# Mutating a minibinder against a DPANN ribosomal subunit interface protein

The starting design is a helical, 93-residue minibinder that rests its helices 4 and 5, and the loop between them, against helices of a ribosomal subunit interface protein from the DPANN group. All structures here are computed models, and the binding outcomes are predictions drawn from them, not measurements.

Target sequence: MEPIQIIGMDKIENDVDRETVNKIVNIYYEKIQRSLKNITNVTLHVKSHSKGGKAKKWDLRVKVIAPTKVFEAQESDWELARTLHRVFKNIEREIEHYFKD

Starting binder: MEELAEELFEEWAAESERNRRFRRQMSKKALKAAREIGKAIRAEGKGKSRAELASIIIDVAVRVLGDDDENFYFVLENLRLLVDFAEFIVRRQ

Here is the predicted structure of the unmutated complex.
């Protein structure tokens, strides 16, 4: 299994958005790996929805698989980088809560 | 070079209410990052696509702010504006 999988990259039409996804996912992978130490996989699902005219709303789902736990989060927003940041921060909060409990 | 990059950021910020509002939201650390971004774009931005400019911006922001700082998250949330700023710099060269 690949350590990082991005499903729906074809939904991302321009190079700025694709570069943004690659950079941000790798940054957060490293952060999450430091906190969990035993990540099996991080999977990002990218979906977009056209809303009246030219605007796109991004729907991102992240699954982080570790040996004993699966962490999932979903966020939607009009800005891709903001949605990516927010969905991964939700994952980090879930990891923090897991270790507190 | 730091003075010129700061002057360009302030000039860009003054061009619209959107940019002025963005400037008002910036902390001292975020402003420092924007100046370092400006320096990097002046040095390396000529001929770069928007995607390449975004890559430079993220790399500088991680280097200056780290990957676990709320000011780095601020940069990510406003990346499109910073790419606009980067294009402004390139156009002025």
């Amino acid at each position: 299994m690949e350590p990082i999988q991005i499903i729906g990259m074809d939904k991302i039409e321009n190079d700025v958005d694709r570069e943004t996804v690659n950079k941000i996912v790798n940054i957060y992978y490293e952060k999450i790996q430091r906190s969990l130490k035993n990540i099996t996989n991080v999977t990002l699902h990218v979906k977009s929805h056209s809303k009246g005219g030219k605007a796109k709303k991004w729907d991102l789902r992240v699954k982080v698989i570790a040996p004993t736990k699966v962490f999932e989060a979903q966020e939607s927003d009009w800005e891709l980088a903001r949605t990516l940041h927010r969905v991964f921060k939700n994952i980090e909060r879930e990891i923090e809560h897991y270790f507190k409990d | 070079m730091e003075e010129l990059a700061e002057e360009l950021f302030e000039e860009w910020a003054a061009e619209s209410e959107r940019n002025r509002r963005f400037r008002r939201q910036m902390s001292k650390k975020a402003l420092k990052a924007a100046r370092e971004i400006g320096k990097a774009i002046r040095a390396e931005g000529k001929g770069k696509s928007r995607a390449e400019l975004a890559s430079i911006i993220i790399d500088v922001a991680v280097r200056v702010l780290g990957d676990d700082d709320e000011n780095f998250y601020f940069v990510l949330e406003n990346l499109r504006l910073l790419v606009d700023f980067a294009e402004f710099i390139v156009r002025r060269q």

Binder helix 4 runs along target Asp15, Val16, Glu19 and Lys23, and the loop reaches target Lys31 and Arg34. Helix 5 covers the target's Thr20, Ile24, Ile27 and Ala81, along with a polar edge that includes Arg82 and His85. Each mutant is built on the best design so far, the reference, and compared with it.

## R80P+V90I

In helix 5, binder Arg80 forms a salt bridge with target Glu79, while Val90 has no lasting contact. In the model, the pair appears to leave the binder worse at binding, with no reliable placement on the target. Proline probably disturbs the helix besides removing the charge, though neither mutation is isolated.

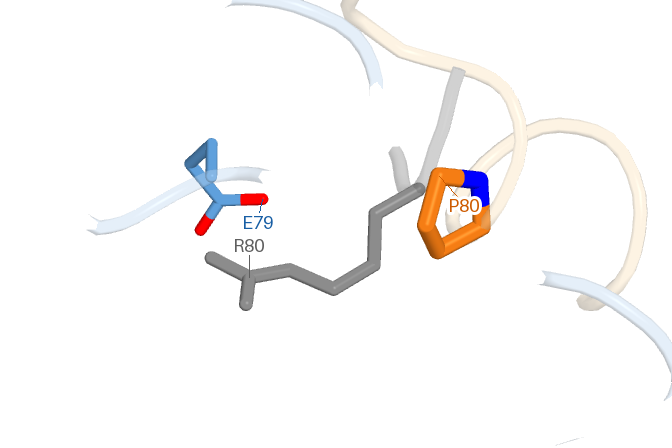
R80P near target Glu79, with the old side chain gray, the new one orange and the target's residues blue. Dashes in these pictures mark polar contacts in a single prediction; the text counts only contacts that most of the models share.

## E77K+R80H

Binder Glu77 lies against target Arg82 and His85 and pairs with Arg86, while binder Arg80 pairs with target Glu79. Applied to the reference, these mutations are predicted to favor binding, and both are kept.

His80 touches target Val16 and hydrogen-bonds to Asp17, whereas Lys77 only grazes target Glu79 and Ala81. The binder also shifts, gaining a salt bridge from its Asp69 to target Lys89 and losing loop contacts with target Lys31. Either mutation could be responsible.

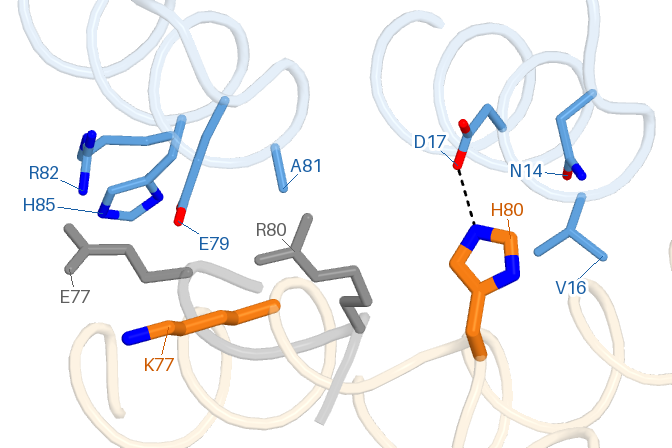
E77K+R80H with target residues including Val16, Asp17, Glu79, Arg82 and His85.

## L76M

Binder Leu76, in helix 5, sits against target Ile24. This mutant is predicted to bind far less tightly than the reference. Methionine still reaches target Ile24, so the contacts don't explain the drop; branched leucine may simply fit these particular surroundings better.

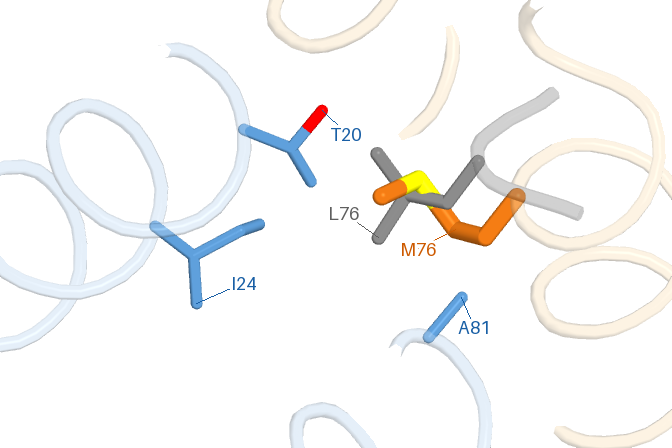
L76M beside target Thr20, Ile24 and Ala81.

## A54V+D59N

In helix 4, binder Ala54 brushes target Val16, and Asp59 forms a salt bridge with target Lys23. The modelled mutant appears much worse at binding and finds no dependable position. Losing the charge pair is a plausible cause, as is crowding by valine.

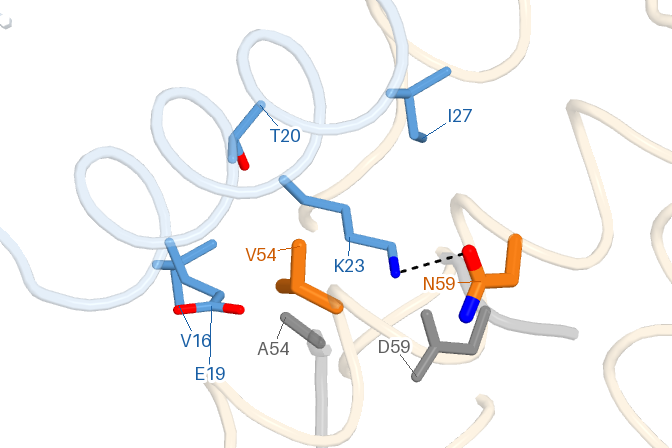
A54V+D59N facing target Val16, Glu19, Thr20, Lys23 and Ile27.

## F72Y

Binder Phe72, in helix 5, leans on target Ile24. Adding a hydroxyl to its ring is predicted to disfavor binding. Tyr72 only skims target Ile24 and Ile27, and the binder loop rearranges its salt bridges. A polar tip probably suits this hydrophobic patch poorly.

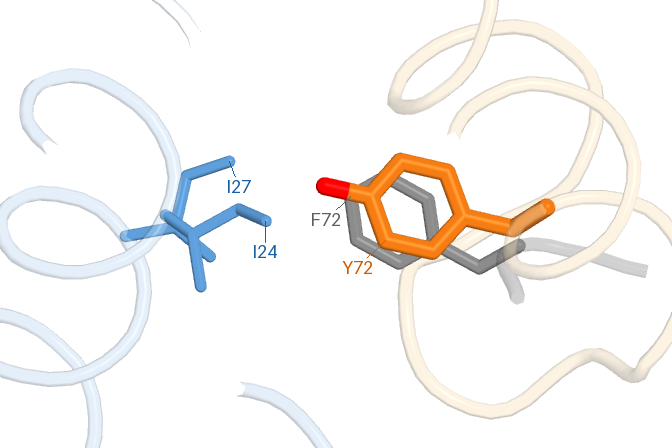
F72Y next to target Ile24 and Ile27.

## R50T+I58V

On helix 4, binder Arg50 lightly touches target Val16, and Ile58 nestles against target Thr20 and Lys23. This mutant is expected to bind much more weakly than the reference, and no convincing complex emerges. Valine may underfill the space, although R50T could contribute too.

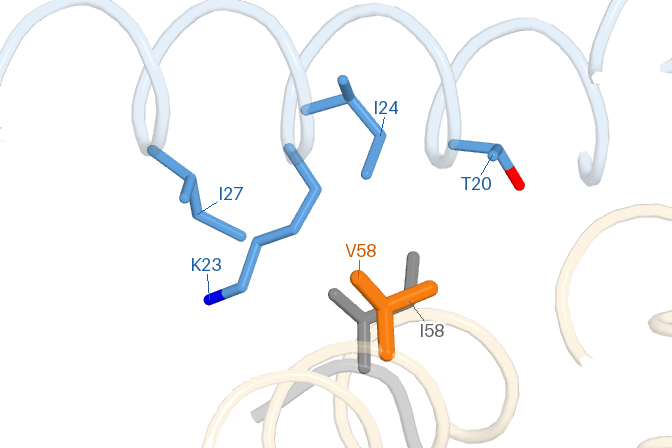
I58V with target Thr20, Lys23, Ile24 and Ile27.

## Y73D

Binder Tyr73, in helix 5, lies against target Arg82 and His85. In the model, Y73D appears to make binding far worse. Asp73 touches and hydrogen-bonds to target His85 but loses Arg82, which now sits near the binder's like-charged Lys77. A small acid apparently cannot replace the ring's broad surface.

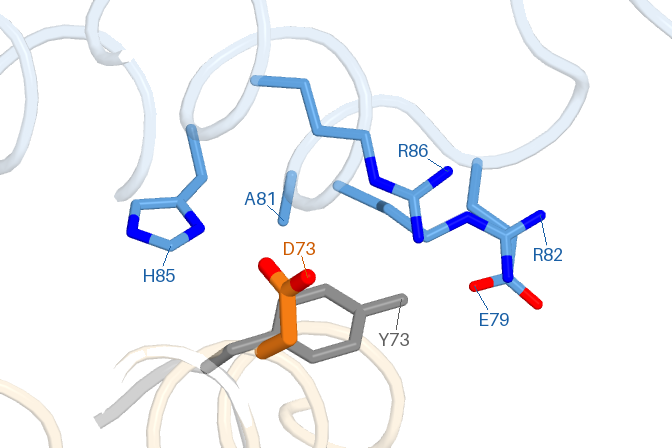
Y73D among target Glu79, Ala81, Arg82, His85 and Arg86.

## A14R+S49T

Neither binder Ala14, in helix 1, nor Ser49, in a loop, keeps contact with the target. Together the mutations favor binding in the prediction, and this mutant becomes the reference. The new residues make no sustained contact either, so the interface offers no explanation.

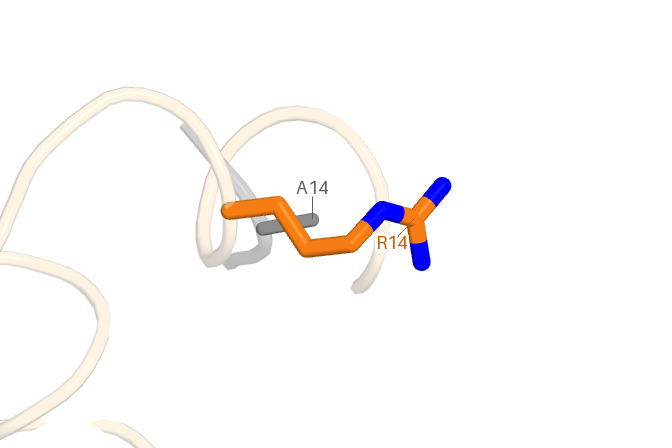
A14R, with no target residue close enough to draw.

## K29A

Binder Lys29, in helix 3, has no regular partner on the target. The mutant is computed to bind less tightly than the reference. Alanine has no partner either, so any effect is presumably indirect, perhaps through the binder's fold or overall charge.

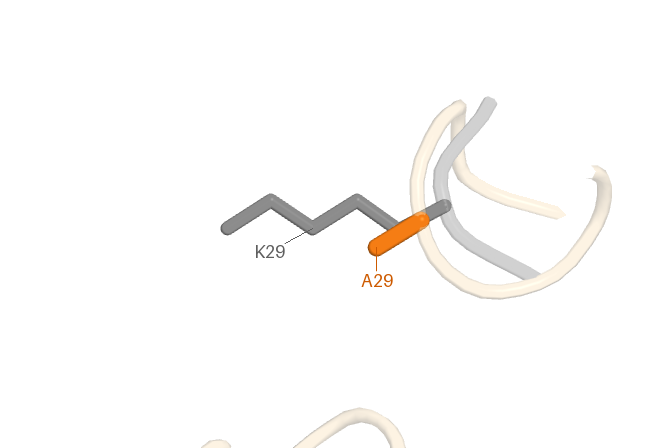
K29A, with no target residue within drawing distance.

## I58Q

Binder Ile58 rests on target Thr20 and Lys23. Glutamine here appears to leave the modelled binder far worse at binding, and its placement becomes uncertain. This single mutation suggests that the site needs hydrophobic bulk, consistent with the earlier mutant containing I58V.

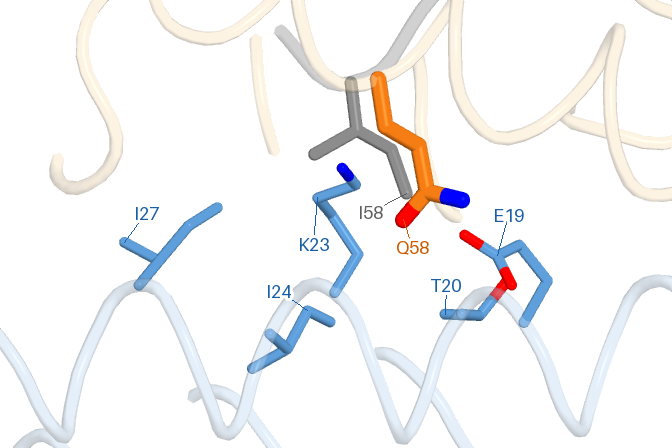
I58Q opposite target Glu19, Thr20, Lys23, Ile24 and Ile27.

## H80M

Binder His80 contacts target Val16 and hydrogen-bonds to Asp17. Applied to the reference, H80M is predicted to disfavor binding strongly. Methionine keeps the contact with target Val16 but loses the hydrogen bond, which suggests that histidine's polar ring matters.

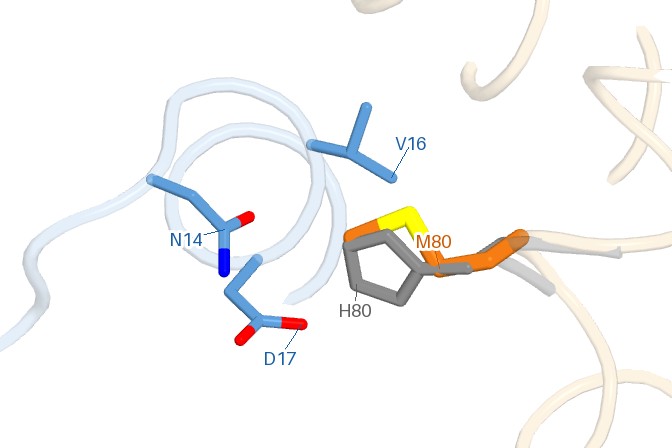
H80M near target Asn14, Val16 and Asp17.

## D69A+V83T

Binder loop residue Asp69 touches target His85 and forms a salt bridge with Lys89, while Val83 in binder helix 5 just reaches target Val16. Predicted binding is far weaker than for the reference. Ala69 retains only a faint contact with target His85, and Thr83 sits much as valine does. The lost salt bridge is the likelier cause, but it isn't tested alone.

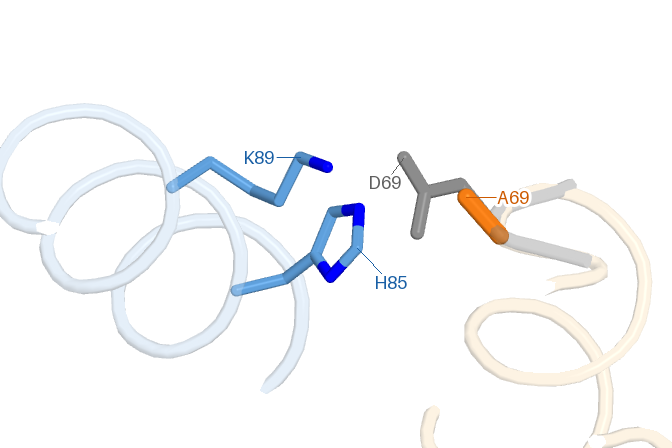
D69A beside target His85 and Lys89.

## A51E

Binder Ala51, in helix 4, sits against target Asp15. In the model, A51E appears to impair binding severely, leaving no well-defined complex. Glutamate brings bulk and negative charge toward target Asp15 and Glu19, so crowding and repulsion are both plausible.

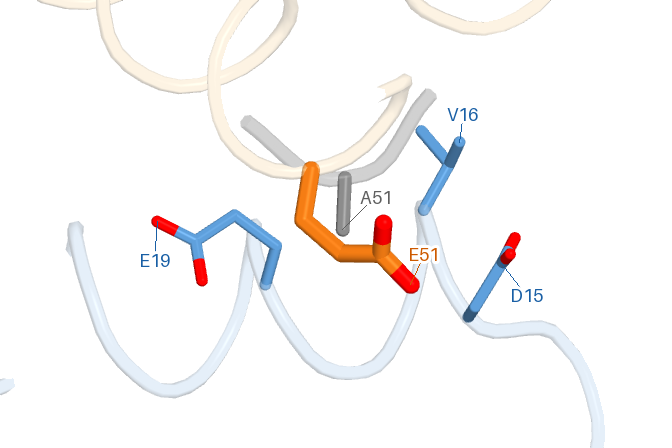
A51E with target Asp15, Val16 and Glu19.

## L79I

Binder Leu79, in helix 5, contacts target Val16 and Thr20. Swapping it for isoleucine is predicted to favor binding, and the mutation carries forward. Ile79 keeps only the contact with target Val16, so added contacts can't explain the gain. Branching nearer the backbone may fit better here.

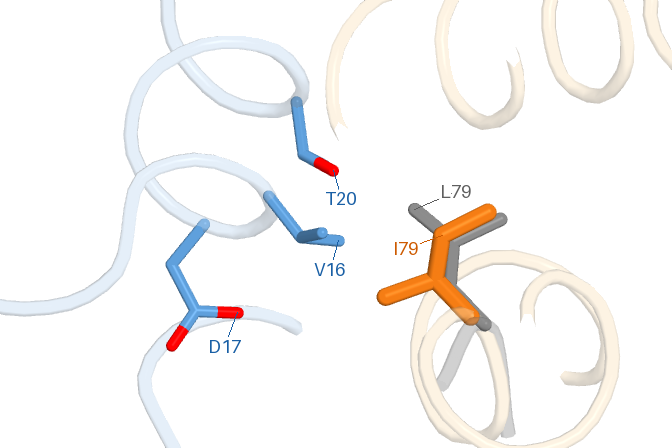
L79I alongside target Val16, Asp17 and Thr20.

## A51K+A54H

Binder Ala51 now lies against target Asp15 and Glu19, and Ala54 grazes target Val16. This mutant is expected to bind far less tightly than the reference, and it cannot be placed reliably. Lysine ought to complement the acids, so this result and A51E together point toward limited room, although His54 may share the blame.

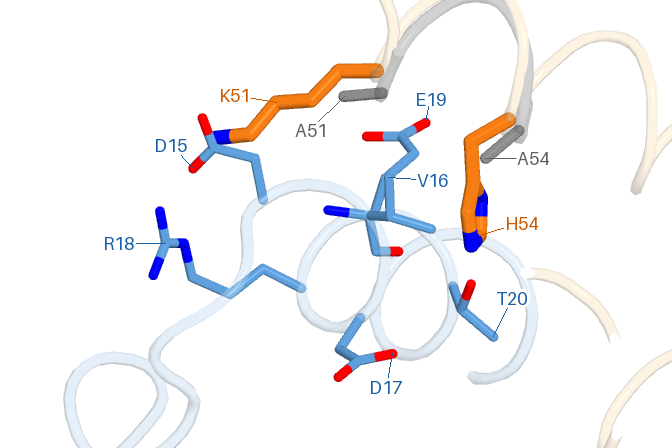
A51K+A54H laid onto the earlier design's pose, near target Asp15 through Thr20.

## V62L+L76M

Binder Val62, in helix 4, touches target Ile27, and Leu76 touches target Ile24. In the model, the pair appears to leave binding about the same, so the reference stays.

Leu62 only brushes target Ile24 and Ile27, while Met76 spreads across target Thr20, Ile24, Ala81, Leu84 and His85. The contrast with L76M alone suggests that methionine's fit depends on its neighbors, whether Leu62 or mutations kept since then, such as L79I.

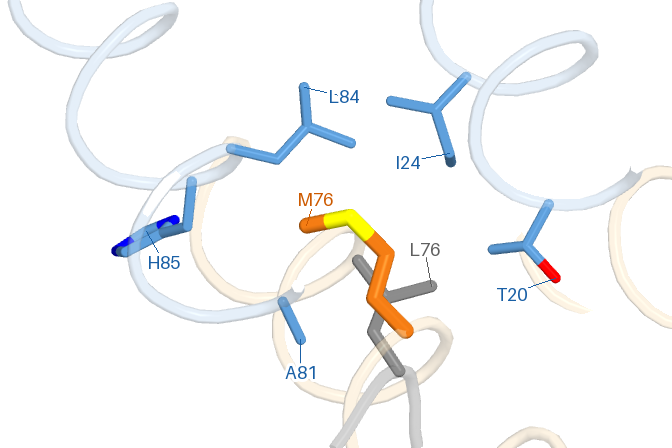
L76M among target Thr20, Ile24, Ala81, Leu84 and His85.

## D67I

Binder Asp67, in the loop, makes only marginal contact with target Lys31. Applied to the reference, D67I is predicted to favor binding, and it is kept. Ile67 settles against target Ile27, Tyr28 and Lys31. It probably extends the hydrophobic interface, since even lysine offers a nonpolar stalk to lean on.

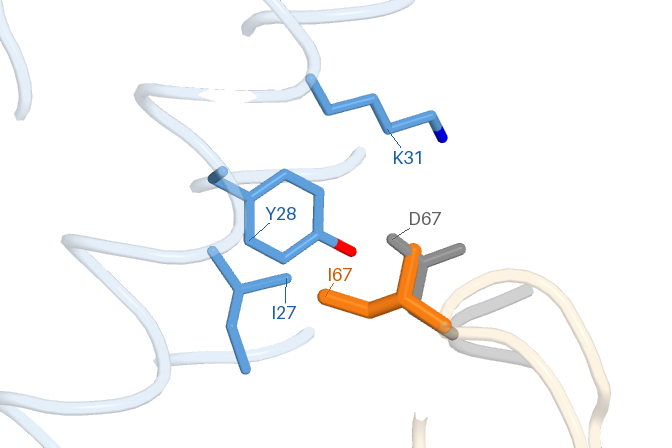
D67I with target Ile27, Tyr28 and Lys31.

## What the predictions favor

The best design carries A14R+S49T+D67I+E77K+L79I+R80H. It is predicted to bind far better than the starting design, and its interface is modelled with confidence.

Final binder: MEELAEELFEEWARESERNRRFRRQMSKKALKAAREIGKAIRAEGKGKTRAELASIIIDVAVRVLGIDDENFYFVLKNIHLLVDFAEFIVRRQ

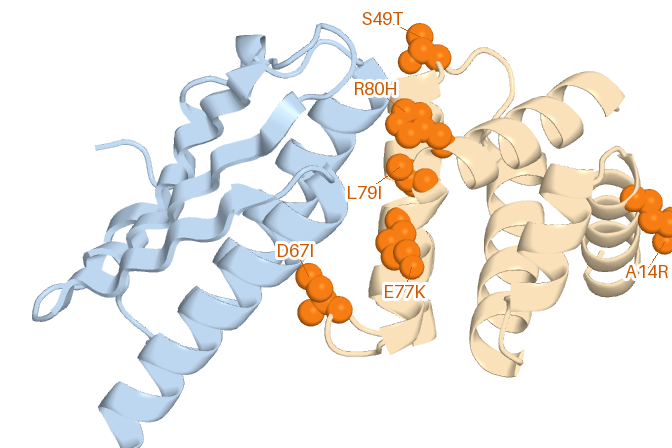
The final complex, with the target pale blue, the binder pale orange and side chains that differ from the start as orange spheres.

The predictions favor a closely fitted hydrophobic strip along the target helix that bears Val16, Thr20, Ile24, Ile27 and Tyr28. The binder supplies it with Ile58, Ile67, Phe72, Leu76, Ile79 and Val83, while its aromatic Tyr73 covers target Arg82 and His85. Shape seems to count: isoleucine is preferred to leucine at binder position 79, and methionine at 76 is tolerated in only one of the backgrounds tried.

Around that strip, the favored design has matched polar partners. Binder His80 hydrogen-bonds to target Asp17, and binder Ser55 to target Glu19 and Lys23. Binder Asp59 pairs with target Lys23, and an acidic loop residue pairs with target Lys89. In the final binder that residue is Asp68, which also reaches target Lys31 but lies near the like-charged Glu92.

On the binder, the predictions favor keeping alanine at 51 and argue against glutamine at 58, tyrosine at 72, aspartate at 73 and methionine at 80. Paired mutants warn, less firmly, against bulk at 54, proline at 80 and removing the acids at 59 or 69. Away from the interface, the models prefer retaining Lys29 and the A14R+S49T pair, for reasons the contacts don't reveal.